# An antibody Fv against a bacterial helix-turn-helix regulator

## The starting design and how it sat

The target was a helix-turn-helix transcriptional regulator from Bacteria, a kind of protein that typically binds DNA and controls transcription. The binder was an antibody Fv, a paired VH and VL. Every structure and every binding outcome described here was computed; nothing was measured in a laboratory.

Target sequence: MHRHYTTFGQRIRTLRIAKGYTLREFARLLDVSPTYISQIEQDRSNPPAEERIVRMSELFGLDADELLAHAGRVADDLPAIIRREPRALATFLRTANGLSADAITRLTQQAQDLQHERDSNDHDDPGCPLPGQETD

Starting design, VH and VL: VH: EVQLVESGGGLVKPGGSLKLSCAASGFTFSEHSMSWVRQTPEKRLEWVAMIWFDGDKTYYPDSVKGRFTISRDNAKNTLYLQMSSLRSEDTAMYYCARVGGAGAFKYWGQGTLVTVSA VL: DIQMTQSPASQSASLGESVTITCLASQTVRILLAWYQQKPGKSPQLLIYAADVLADGVPSRFSGSGSGTKFSFKISSLQAEDFVSYYCQQGFNYPLTFGGGTKLEIK

Co-folded model of the target and the binder:
């Protein structure tokens, strides 16, 4: 039993063509050789370093996390974020695993709402929090 | 030299139909996504349709969806726009365009005029 | 849909001056923003794509900048042939959309 996967190189080629870049133009905008891009697109070279993938994402108008995930990676800042609250964030991620994209979006909105409430407290009285703000 | 030459425009009554053609030369047509863009008498530019290089995907704004069909014949280097249920607000100069980097339109034809009037 | 608000609608300037035209997007288009020039009776011509990349053969007096929702297009040292119309366009999401245009007129 075999599954067919779109490789990183195949994804990049599809995106490059869909966004109208020639191979030479794309390579120039990435400050690499056209041969190197061709090698990546044919799966003859490994996905490039994170900085290059971020630039590709900009040229395609994608979130860098989408292309990084396709390369089997996560953004360099995410491990450090998890380490700030390792038990709580690891539990959250394991609990959220398998939720729909819509559910993840709702949870993201709740987190943003909590950030706004915290920011309001910091502006009003940074030395003495308002009583109704402890739920943040 | 890249050339895009539109034809098939004309005067048509509301509810009528027209089929526009765009003959492409000077590049490998089958490697490029193509688009139709129109310019109204008020000089506003409106994207009308896009088709992928291989014909696999097509896209339309809601204003023309269900009434216009973009197609291509890569063997003939020709792009088409079948327009039906035409309305007066469809009156415009219709341009054939080759899609370029970052979703821009790198090359444009001279246009073909479509006038929808009772 | 992403609305592109282009300003000003018209601008007067003298030869040798510089002008700046602005496009605002109703939501982010990241860097997928293009600028076109259109001479009377002619089709539009691409000047800039990906916010700040000059198209081939475009003079260096044309430049673009911005990302996200706010974009600027600048012409330095205006030449007589530059007093025509300009449009922005986002290539980020369907439907692809254009700004309303700016007509540049000689004083």
């Amino acid at each position: 039993m075999h599954r067919h996967y779109t490789t990183f190189g195949q994804r990049i080629r599809t995106l490059r063509i869909a966004k109208g870049y020639t191979l030479r133009e794309f390579a120039r905008l990435l400050d690499v050789s056209p041969t190197y891009i061709s090698q990546i697109e044919q799966d003859r070279s490994n996905p490039p370093a994170e900085e290059r993938i971020v630039r590709m994402s900009e040229l395609f108008g994608l979130d860098a996390d989408e292309l990084l995930a396709h390369a089997g990676r996560v953004a360099d800042d995410l491990p450090a974020i998890i380490r700030r609250e390792p038990r709580a964030l690891a539990t959250f991620l394991r609990t959220a695993n398998g939720l729909s994209a819509d559910a993840i979006t709702r949870l993201t909105q709740q987190a943003q709402d909590l950030q706004h409430e915290r920011d309001s407290n910091d502006h009003d009285d940074p030395g003495c929090p308002l009583p109704g703000q402890e739920t943040d | 030299e890249v050339q895009l030459v539109e034809s098939g425009g004309g005067l048509v009554k509301p509810g009528g139909s027209l089929k526009l053609s765009c003959a492409a030369s000077g590049f490998t047509f089958s490697e490029h996504s193509m688009s139709w863009v129109r310019q109204t008498p008020e000089k506003r530019l409106e994207w009308v349709a896009m088709i992928w290089f291989d014909g696999d995907k097509t896209y339309y704004p809601d204003s023309v969806k269900g009434r216009f069909t973009i197609s291509r014949d890569n063997a003939k280097n020709t792009l088409y726009l079948q327009m039906s249920s035409l309305r007066s607000e469809d009156t415009a100069m219709y341009y054939c365009a080759r899609v370029g980097g970052a979703g821009a339109f790198k090359y444009w034809g001279q246009g073909t005029l479509v006038t929808v009037s009772a | 849909d992403i609305q592109m608000t282009q300003s000003p609608a018209s601008q007067s300037a003298s030869l040798g001056e510089s002008v700046t035209i602005t496009c605002l997007a109703s939501q982010t288009v990241r860097i997928l923003l293009a600028w076109y020039q259109q001479k009377p009776g002619k089709s539009p011509q691409l000047l800039i794509y990906a916010a700040d990349v000059l198209a081939d053969g475009v003079p260096s007096r044309f430049s673009g900048s911005g990302s996200g929702t706010k974009f600027s297009f600048k012409i330095s040292s205006l030449q007589a042939e530059d007093f025509v119309s300009y449009y922005c366009q986002q290539g980020f999401n369907y439907p692809l959309t254009f700004g309303g245009g700016t007509k540049l007129e000689i004083k």

Binder residues carry the prefix H: or L: for their chain, and residues without a prefix belong to the target. Numbering is sequential along each chain, not an antibody scheme.

The modelled site was made of helical residues, among them I17, A18, K19, E25, L29, E58, L59 and F60, and two loop stretches, G20 to T22 and G61 to D63. The heavy chain lay over the first stretch. H:W52 and H:F53 in CDR-H2 rested on A18 and I17, while the CDR-H3 loop ran backbone to backbone with the target: H:G101 bonded to G20, and H:A102 and H:G103 to K19. H:A102 also reached Y21 through its backbone.

The light chain covered the rest. In CDR-L1, L:R30, L:I31 and L:L32 lay against E58 to G61, with L:L32 also touching K19. L:Y49, a framework residue, hydrogen-bonded to E25, and L:V53 in CDR-L2 sat on L29. In CDR-L3, the backbone of L:G91 bonded to K19 and the ring of L:F92 covered G61.

## Trial 1: L:V53T + L:Y94F

The L:V53T + L:Y94F variant probably binds less strongly, according to the prediction, so the starting design stayed the running best. L:V53 had packed against L29, and L:T53 held no steady contact. A likely reason is that threonine, being more polar, suits a leucine surface less well. L:Y94 in CDR-L3 had no steady contact before or after its change, but L:I31 also lost its touch on L59, so the drop cannot be pinned on L:V53T alone.

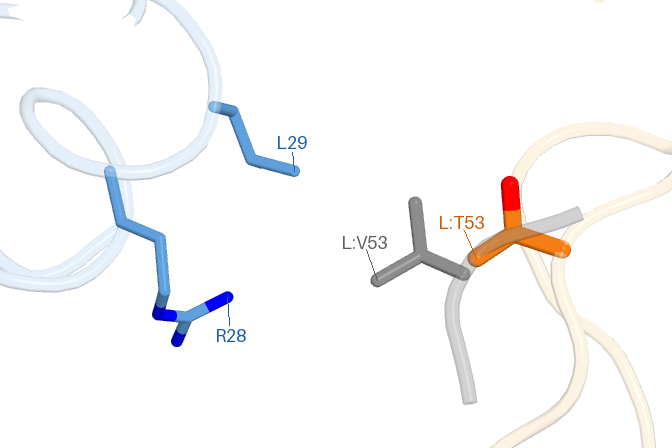
Close-up of L:V53T beside the target's R28 and L29, with the old side chain in gray, the new one in orange and the target's residues in blue. Each close-up shows one of several predicted models, with close polar atoms joined by dashes; the text follows the consensus of the predictions, so the two can differ.

## Trial 2: L:L32I + L:F92Y

Benchmarked against the running best, the L:L32I + L:F92Y variant ranked about equally for predicted binding, and neither change was carried forward. L:L32 had lain against K19, F60 and G61; L:I32 rested on L59 instead. L:Y92 stayed on G61, as the phenylalanine had. Elsewhere the model traded contacts: H:S33 gained a hydrogen bond to the backbone of A18, while H:G103 lost its backbone bond to K19. Leucine and isoleucine are similar in size and greasiness, which may be why the swap cost so little.

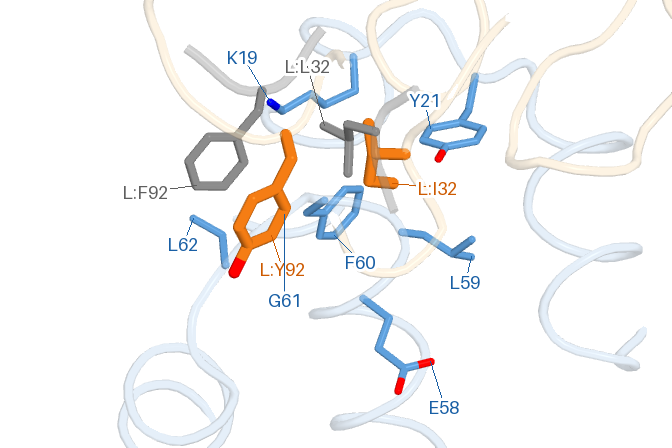
Close-up of L:L32I and L:F92Y beside the target's K19, Y21, E58, L59, F60, G61 and L62.

## Trial 3: H:G103L + L:F92Q

What H:G103L + L:F92Q does to binding, by the prediction, is strengthen it, and by a large margin. Both changes were carried forward in the new running best. In CDR-H3, H:L103 kept the glycine's backbone bond with K19 and added a side chain that lay along that lysine. In CDR-L3, L:Q92 still covered G61, but its side chain now also bonded to the backbone of G61, and its own backbone bonded to K19. The backbone of H:G101 gained a hydrogen bond to E25 as well. The gain plausibly came from adding contacts without giving any up, though the two changes were never separated.

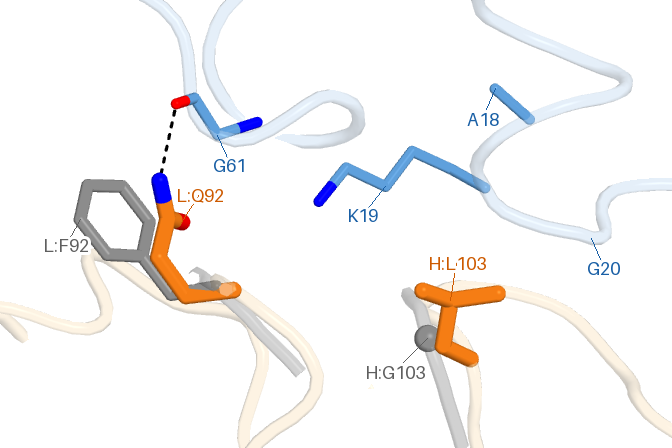
Close-up of H:G103L and L:F92Q beside the target's A18, K19, G20 and G61.

## Trial 4: H:L103Y + L:R30I

Once H:L103Y + L:R30I is in the sequence, affinity is predicted to be far lower, so the running best stood. In that design H:L103 lay on K19, and L:R30 in CDR-L1 bonded to the backbone of G61 and L62 while covering both. The variant's placement on the target was too uncertain for its contacts to be read. Tyrosine is larger than leucine and may not have fitted at H:103, but this trial does not show which change did the harm.

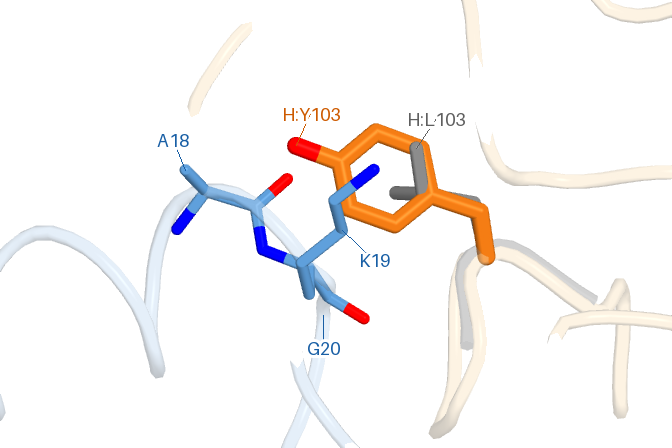
Close-up of H:L103Y, laid onto the earlier design's pose, beside the target's A18, K19 and G20.

## Trial 5: L:R30S + L:N93S

L:R30S + L:N93S, applied to this binder, yields a variant predicted to be about equivalent to the running best, which was kept. L:S30 gave up the arginine's bonds to G61 and L62 but bonded to the backbone of E58 and still touched G61. L:N93 in CDR-L3 had no steady contact, and neither did its serine. The small polar serine seems to have replaced enough of what arginine did here.

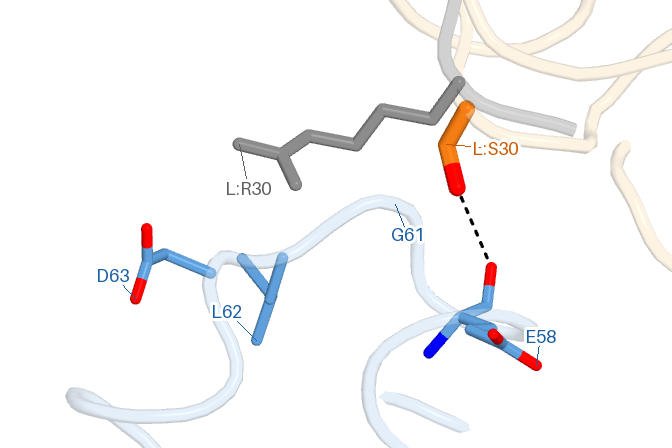
Close-up of L:R30S beside the target's E58, G61, L62 and D63.

## Trial 6: H:F53I + L:R30Y

The H:F53I + L:R30Y variant probably binds about as strongly, by the prediction, and the running best did not change. H:I53 lay on I17 just as the phenylalanine had; both are hydrophobic, which is likely what I17 calls for. L:Y30 lost the arginine's hydrogen bonds to the loop backbone but kept its cover over G61 and L62.

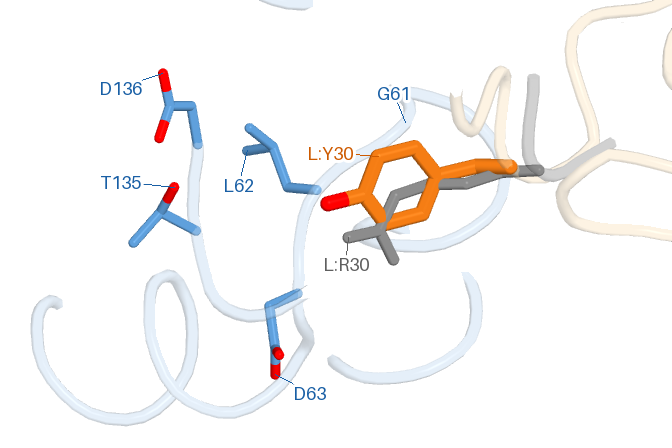
Close-up of L:R30Y beside the target's G61, L62, D63, T135 and D136.

## Trial 7: H:G100I + H:A102P

Benchmarked against the running best, the H:G100I + H:A102P variant ranked about equally for predicted binding, and neither change was kept. The contacts, however, shifted a good deal. H:P102 lost the alanine's backbone bonds to K19 and Y21 and rested on Y21 instead. H:I100, where glycine had made only glancing contact, lay on E25. L:Y49 lost its contacts with E25, while H:H32 gained one with T22 and H:V99 one with G20. The new contacts may have offset the old.

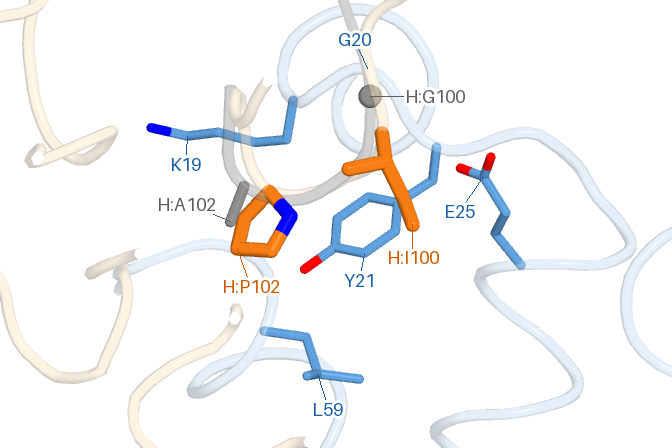
Close-up of H:G100I and H:A102P beside the target's K19, G20, Y21, E25 and L59.

## Trial 8: H:V99Y + H:G101L

What H:V99Y + H:G101L does to binding, by the prediction, is weaken it severely. The running best stayed in place. H:V99 had only grazed G20, but the backbone of H:G101 bonded to both G20 and E25. The model did not settle on a trustworthy placement for the variant, so its new contacts are unknown. Glycine has no side chain, and leucine's bulk may have been unwelcome where the loop ran so close to the target. H:V99Y could also have contributed.

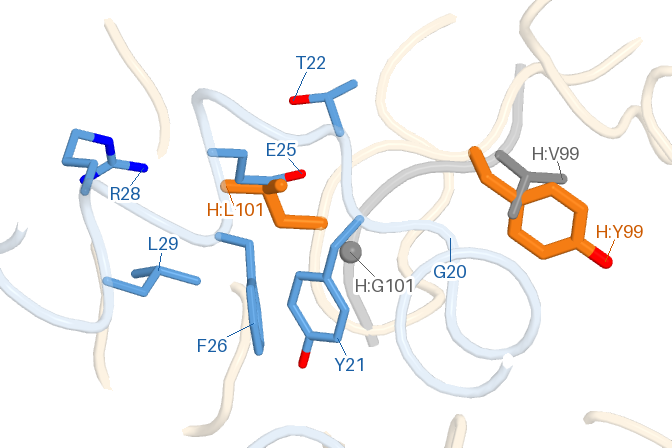
Close-up of H:V99Y and H:G101L, laid onto the earlier design's pose, beside the target's G20, Y21, T22, E25, F26, R28 and L29.

## Trial 9: H:S33H + H:K106F + L:R30H

Once H:S33H + H:K106F + L:R30H is in the sequence, affinity is predicted to be higher, a plain gain. All three changes were carried forward in the new running best. H:S33 in CDR-H1 had no steady contact; the side chain of H:H33 bonded to the backbone of I17. L:H30 kept a bond to the backbone of G61 and its cover over G61 and L62, losing only the bond to L62. H:F106, near the end of CDR-H3, merely grazed E25. The new bond at H:33 is the clearest candidate for the gain, but no variant isolated it.

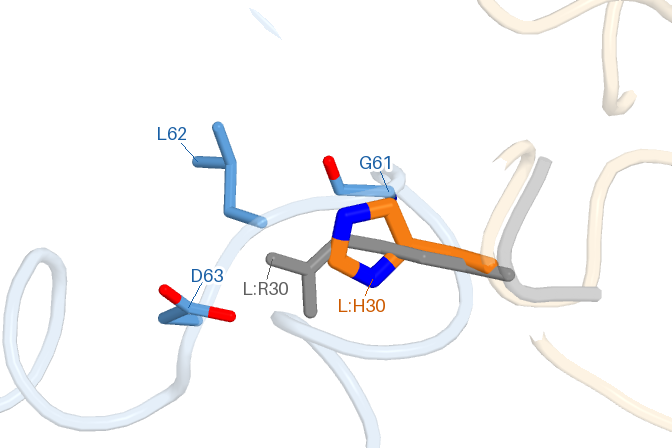
Close-up of L:R30H beside the target's G61, L62 and D63.

## Trial 10: L:L32Y + L:Y94F

L:L32Y + L:Y94F, applied to this binder, yields a far looser binder of the target, by the prediction, and the running best held. L:Y32 kept the leucine's contacts with K19 and F60 and even added hydrogen bonds to the backbone of L59 and F60. Yet L:G91 and L:Q92 both lost their backbone bonds to K19. Tyrosine's extra bulk may have pushed the neighboring loop out of place. L:Y94 had only brushed A18, and L:F94 touched nothing steadily.

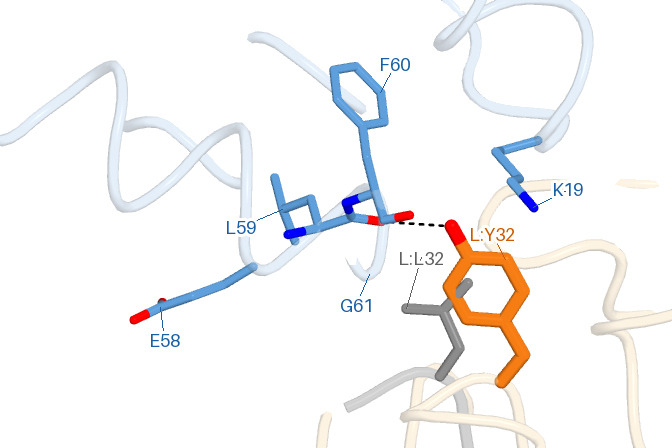
Close-up of L:L32Y beside the target's K19, E58, L59, F60 and G61.

## Trial 11: H:H32K + H:W52F + H:G101I

The H:H32K + H:W52F + H:G101I variant probably binds less strongly, by the prediction, and the running best was kept. H:K32 grazed T22 much as the histidine had, and H:F52 covered I17 and A18 as the tryptophan had. The visible difference was at H:101, where isoleucine lay on Y21 and E25 but the glycine's backbone bonds to G20 and E25 were gone. L:Y49 also lost its bond to E25, and L:V53 its hold on L29. A side chain at H:101 plausibly disturbed this close backbone pairing.

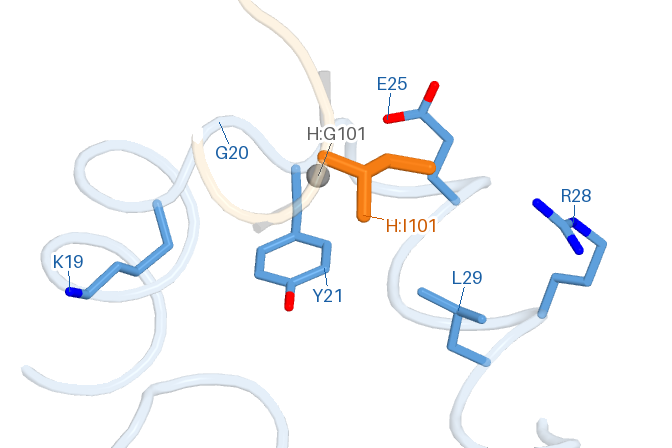
Close-up of H:G101I beside the target's K19, G20, Y21, E25, R28 and L29.

## Trial 12: H:G101I + L:Y94V

Benchmarked against the running best, the H:G101I + L:Y94V variant ranked far lower for predicted binding, and the running best was untouched. H:I101 again lost the backbone bonds to G20 and E25, this time resting on Y21, E25 and L29. L:Y49 and L:V53 lost the same contacts as in the previous trial, and L:G91 lost its bond to K19. The greasy contacts of isoleucine apparently did not make up for the lost hydrogen bonds. L:V94 had no steady contact, so its share is unclear.

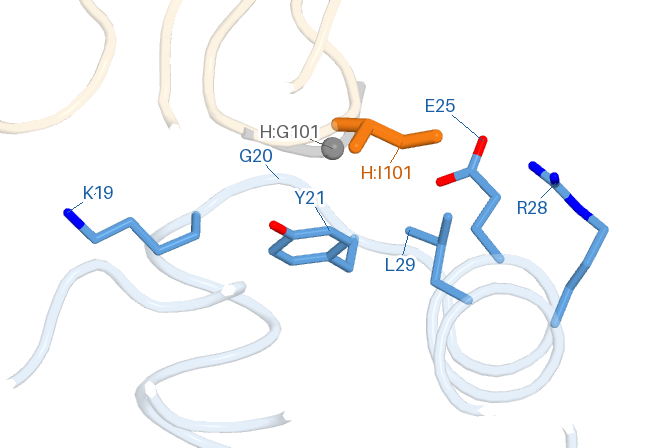
Close-up of H:G101I, here tried with L:Y94V, beside the target's K19, G20, Y21, E25, R28 and L29.

## Trial 13: L:H30R + L:L32Y

What L:H30R + L:L32Y does to binding, by the prediction, is weaken it by a wide margin, and the running best remained. L:R30 only grazed G61 and L62, where the histidine had bonded and packed. L:Y32 held K19 and F60 and bonded to the backbone of F60. Around them, L:I31 came off E58, L:V53 came off L29, and L:Q92 lost its side-chain bond to G61. Crowding by the larger tyrosine would fit this pattern, though L:H30R may share the blame.

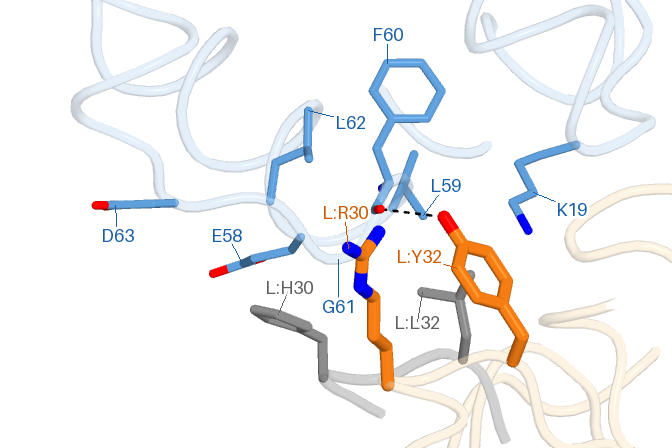
Close-up of L:H30R and L:L32Y beside the target's K19, E58, L59, F60, G61, L62 and D63.

## Trial 14: H:F106Q + L:L32Y + L:Y94R

Once H:F106Q + L:L32Y + L:Y94R is in the sequence, affinity is predicted to be far lower, and the running best stood. H:Q106 grazed E25 as the phenylalanine had, and L:R94 found no steady partner. L:Y32 once more kept K19 and F60 and gained backbone bonds to L59 and F60, while L:H30 lost L62, L:I31 lost E58 and L:Y49 lost E25. The contacts do not fully account for so large a drop, but tyrosine's size at L:32 remains a plausible cause.

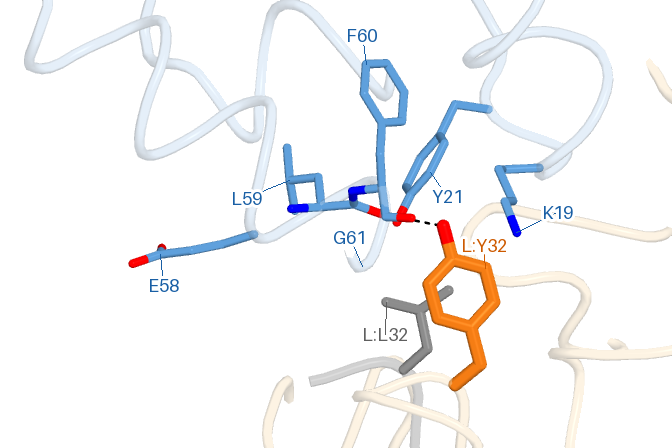
Close-up of L:L32Y beside the target's K19, Y21, E58, L59, F60 and G61.

## Trial 15: H:G100P + L:L32F + L:Y49R

H:G100P + L:L32F + L:Y49R, applied to this binder, yields a looser binder of the target, by the prediction, and the running best was retained. L:R49 formed a salt bridge with E25 in place of the tyrosine's hydrogen bond, but it also sat near R28, and that like charge may have cancelled some of the benefit. L:F32 spread over K19, L59, F60 and G61. H:P100 grazed the same residues as the glycine, yet H:L103 lost its backbone bond to K19. H:E31 gained a salt bridge with R24. No single change can be blamed.

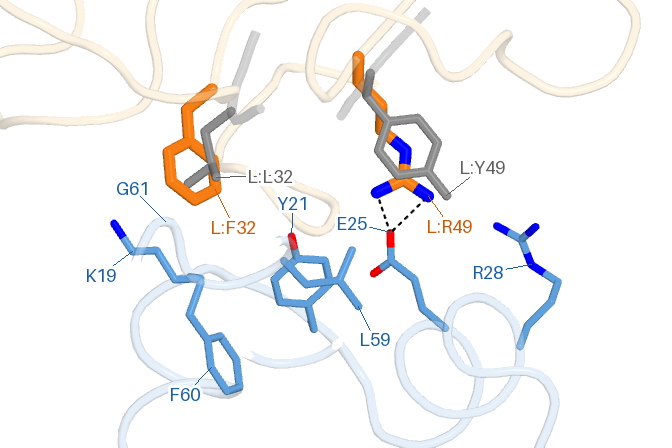
Close-up of L:L32F and L:Y49R beside the target's K19, Y21, E25, R28, L59, F60 and G61.

## The final design

The overall best was the variant from trial 9, predicted to bind far better than the starting design. It carried H:S33H, H:G103L, H:K106F, L:R30H and L:F92Q.

Final design, VH and VL: VH: EVQLVESGGGLVKPGGSLKLSCAASGFTFSEHHMSWVRQTPEKRLEWVAMIWFDGDKTYYPDSVKGRFTISRDNAKNTLYLQMSSLRSEDTAMYYCARVGGALAFFYWGQGTLVTVSA VL: DIQMTQSPASQSASLGESVTITCLASQTVHILLAWYQQKPGKSPQLLIYAADVLADGVPSRFSGSGSGTKFSFKISSLQAEDFVSYYCQQGQNYPLTFGGGTKLEIK

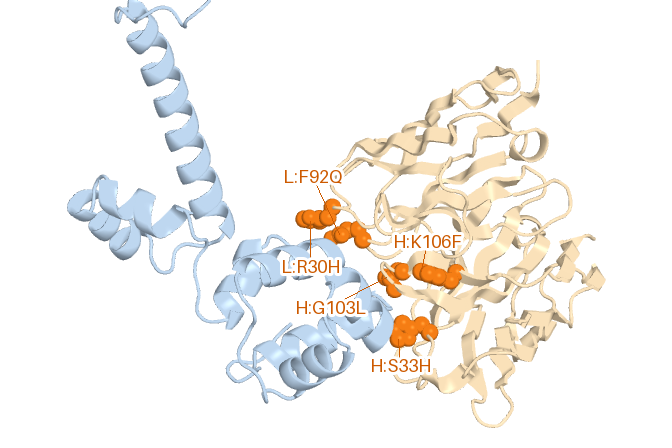
The whole final complex, with the target in pale blue, the binder in pale orange and the side chains that differ from the start as orange spheres.

## What this target wants from a binder

The predictions favor a CDR-H3 that pairs closely with the backbone around K19 and G20. Glycine looks best at H:101: every variant with leucine or isoleucine there fell, though always alongside other changes. At H:103, leucine along K19 came with a large gain and tyrosine with a large loss, so a medium-sized greasy side chain seems preferable. H:100 and H:102 allowed some change when altered together.

In CDR-H2, a hydrophobic residue at H:53 is favored to cover I17; phenylalanine and isoleucine served about equally. H:W52 covers I17 and A18, and its replacement was never judged alone. At H:33, a histidine that can bond to the backbone of I17 is a promising choice.

On the light chain, L:32 favors leucine or isoleucine. All the variants with a ring there fell, the tyrosines heavily, even where they gained hydrogen bonds. L:30 is forgiving: serine and tyrosine matched arginine, and histidine came with a gain. L:Q92 suits G61 and K19 by offering polar contacts, and L:V53 gives L29 a greasy partner. L:Y49 bonds to E25, but a variant without that bond held level, so it may be helpful rather than essential.

The things to avoid, then, are side chains at H:101, rings at L:32 and positive charge near R28, the last resting on a single mixed trial. Changes at L:94 were never tested apart from others, so the predictions give no clear advice there.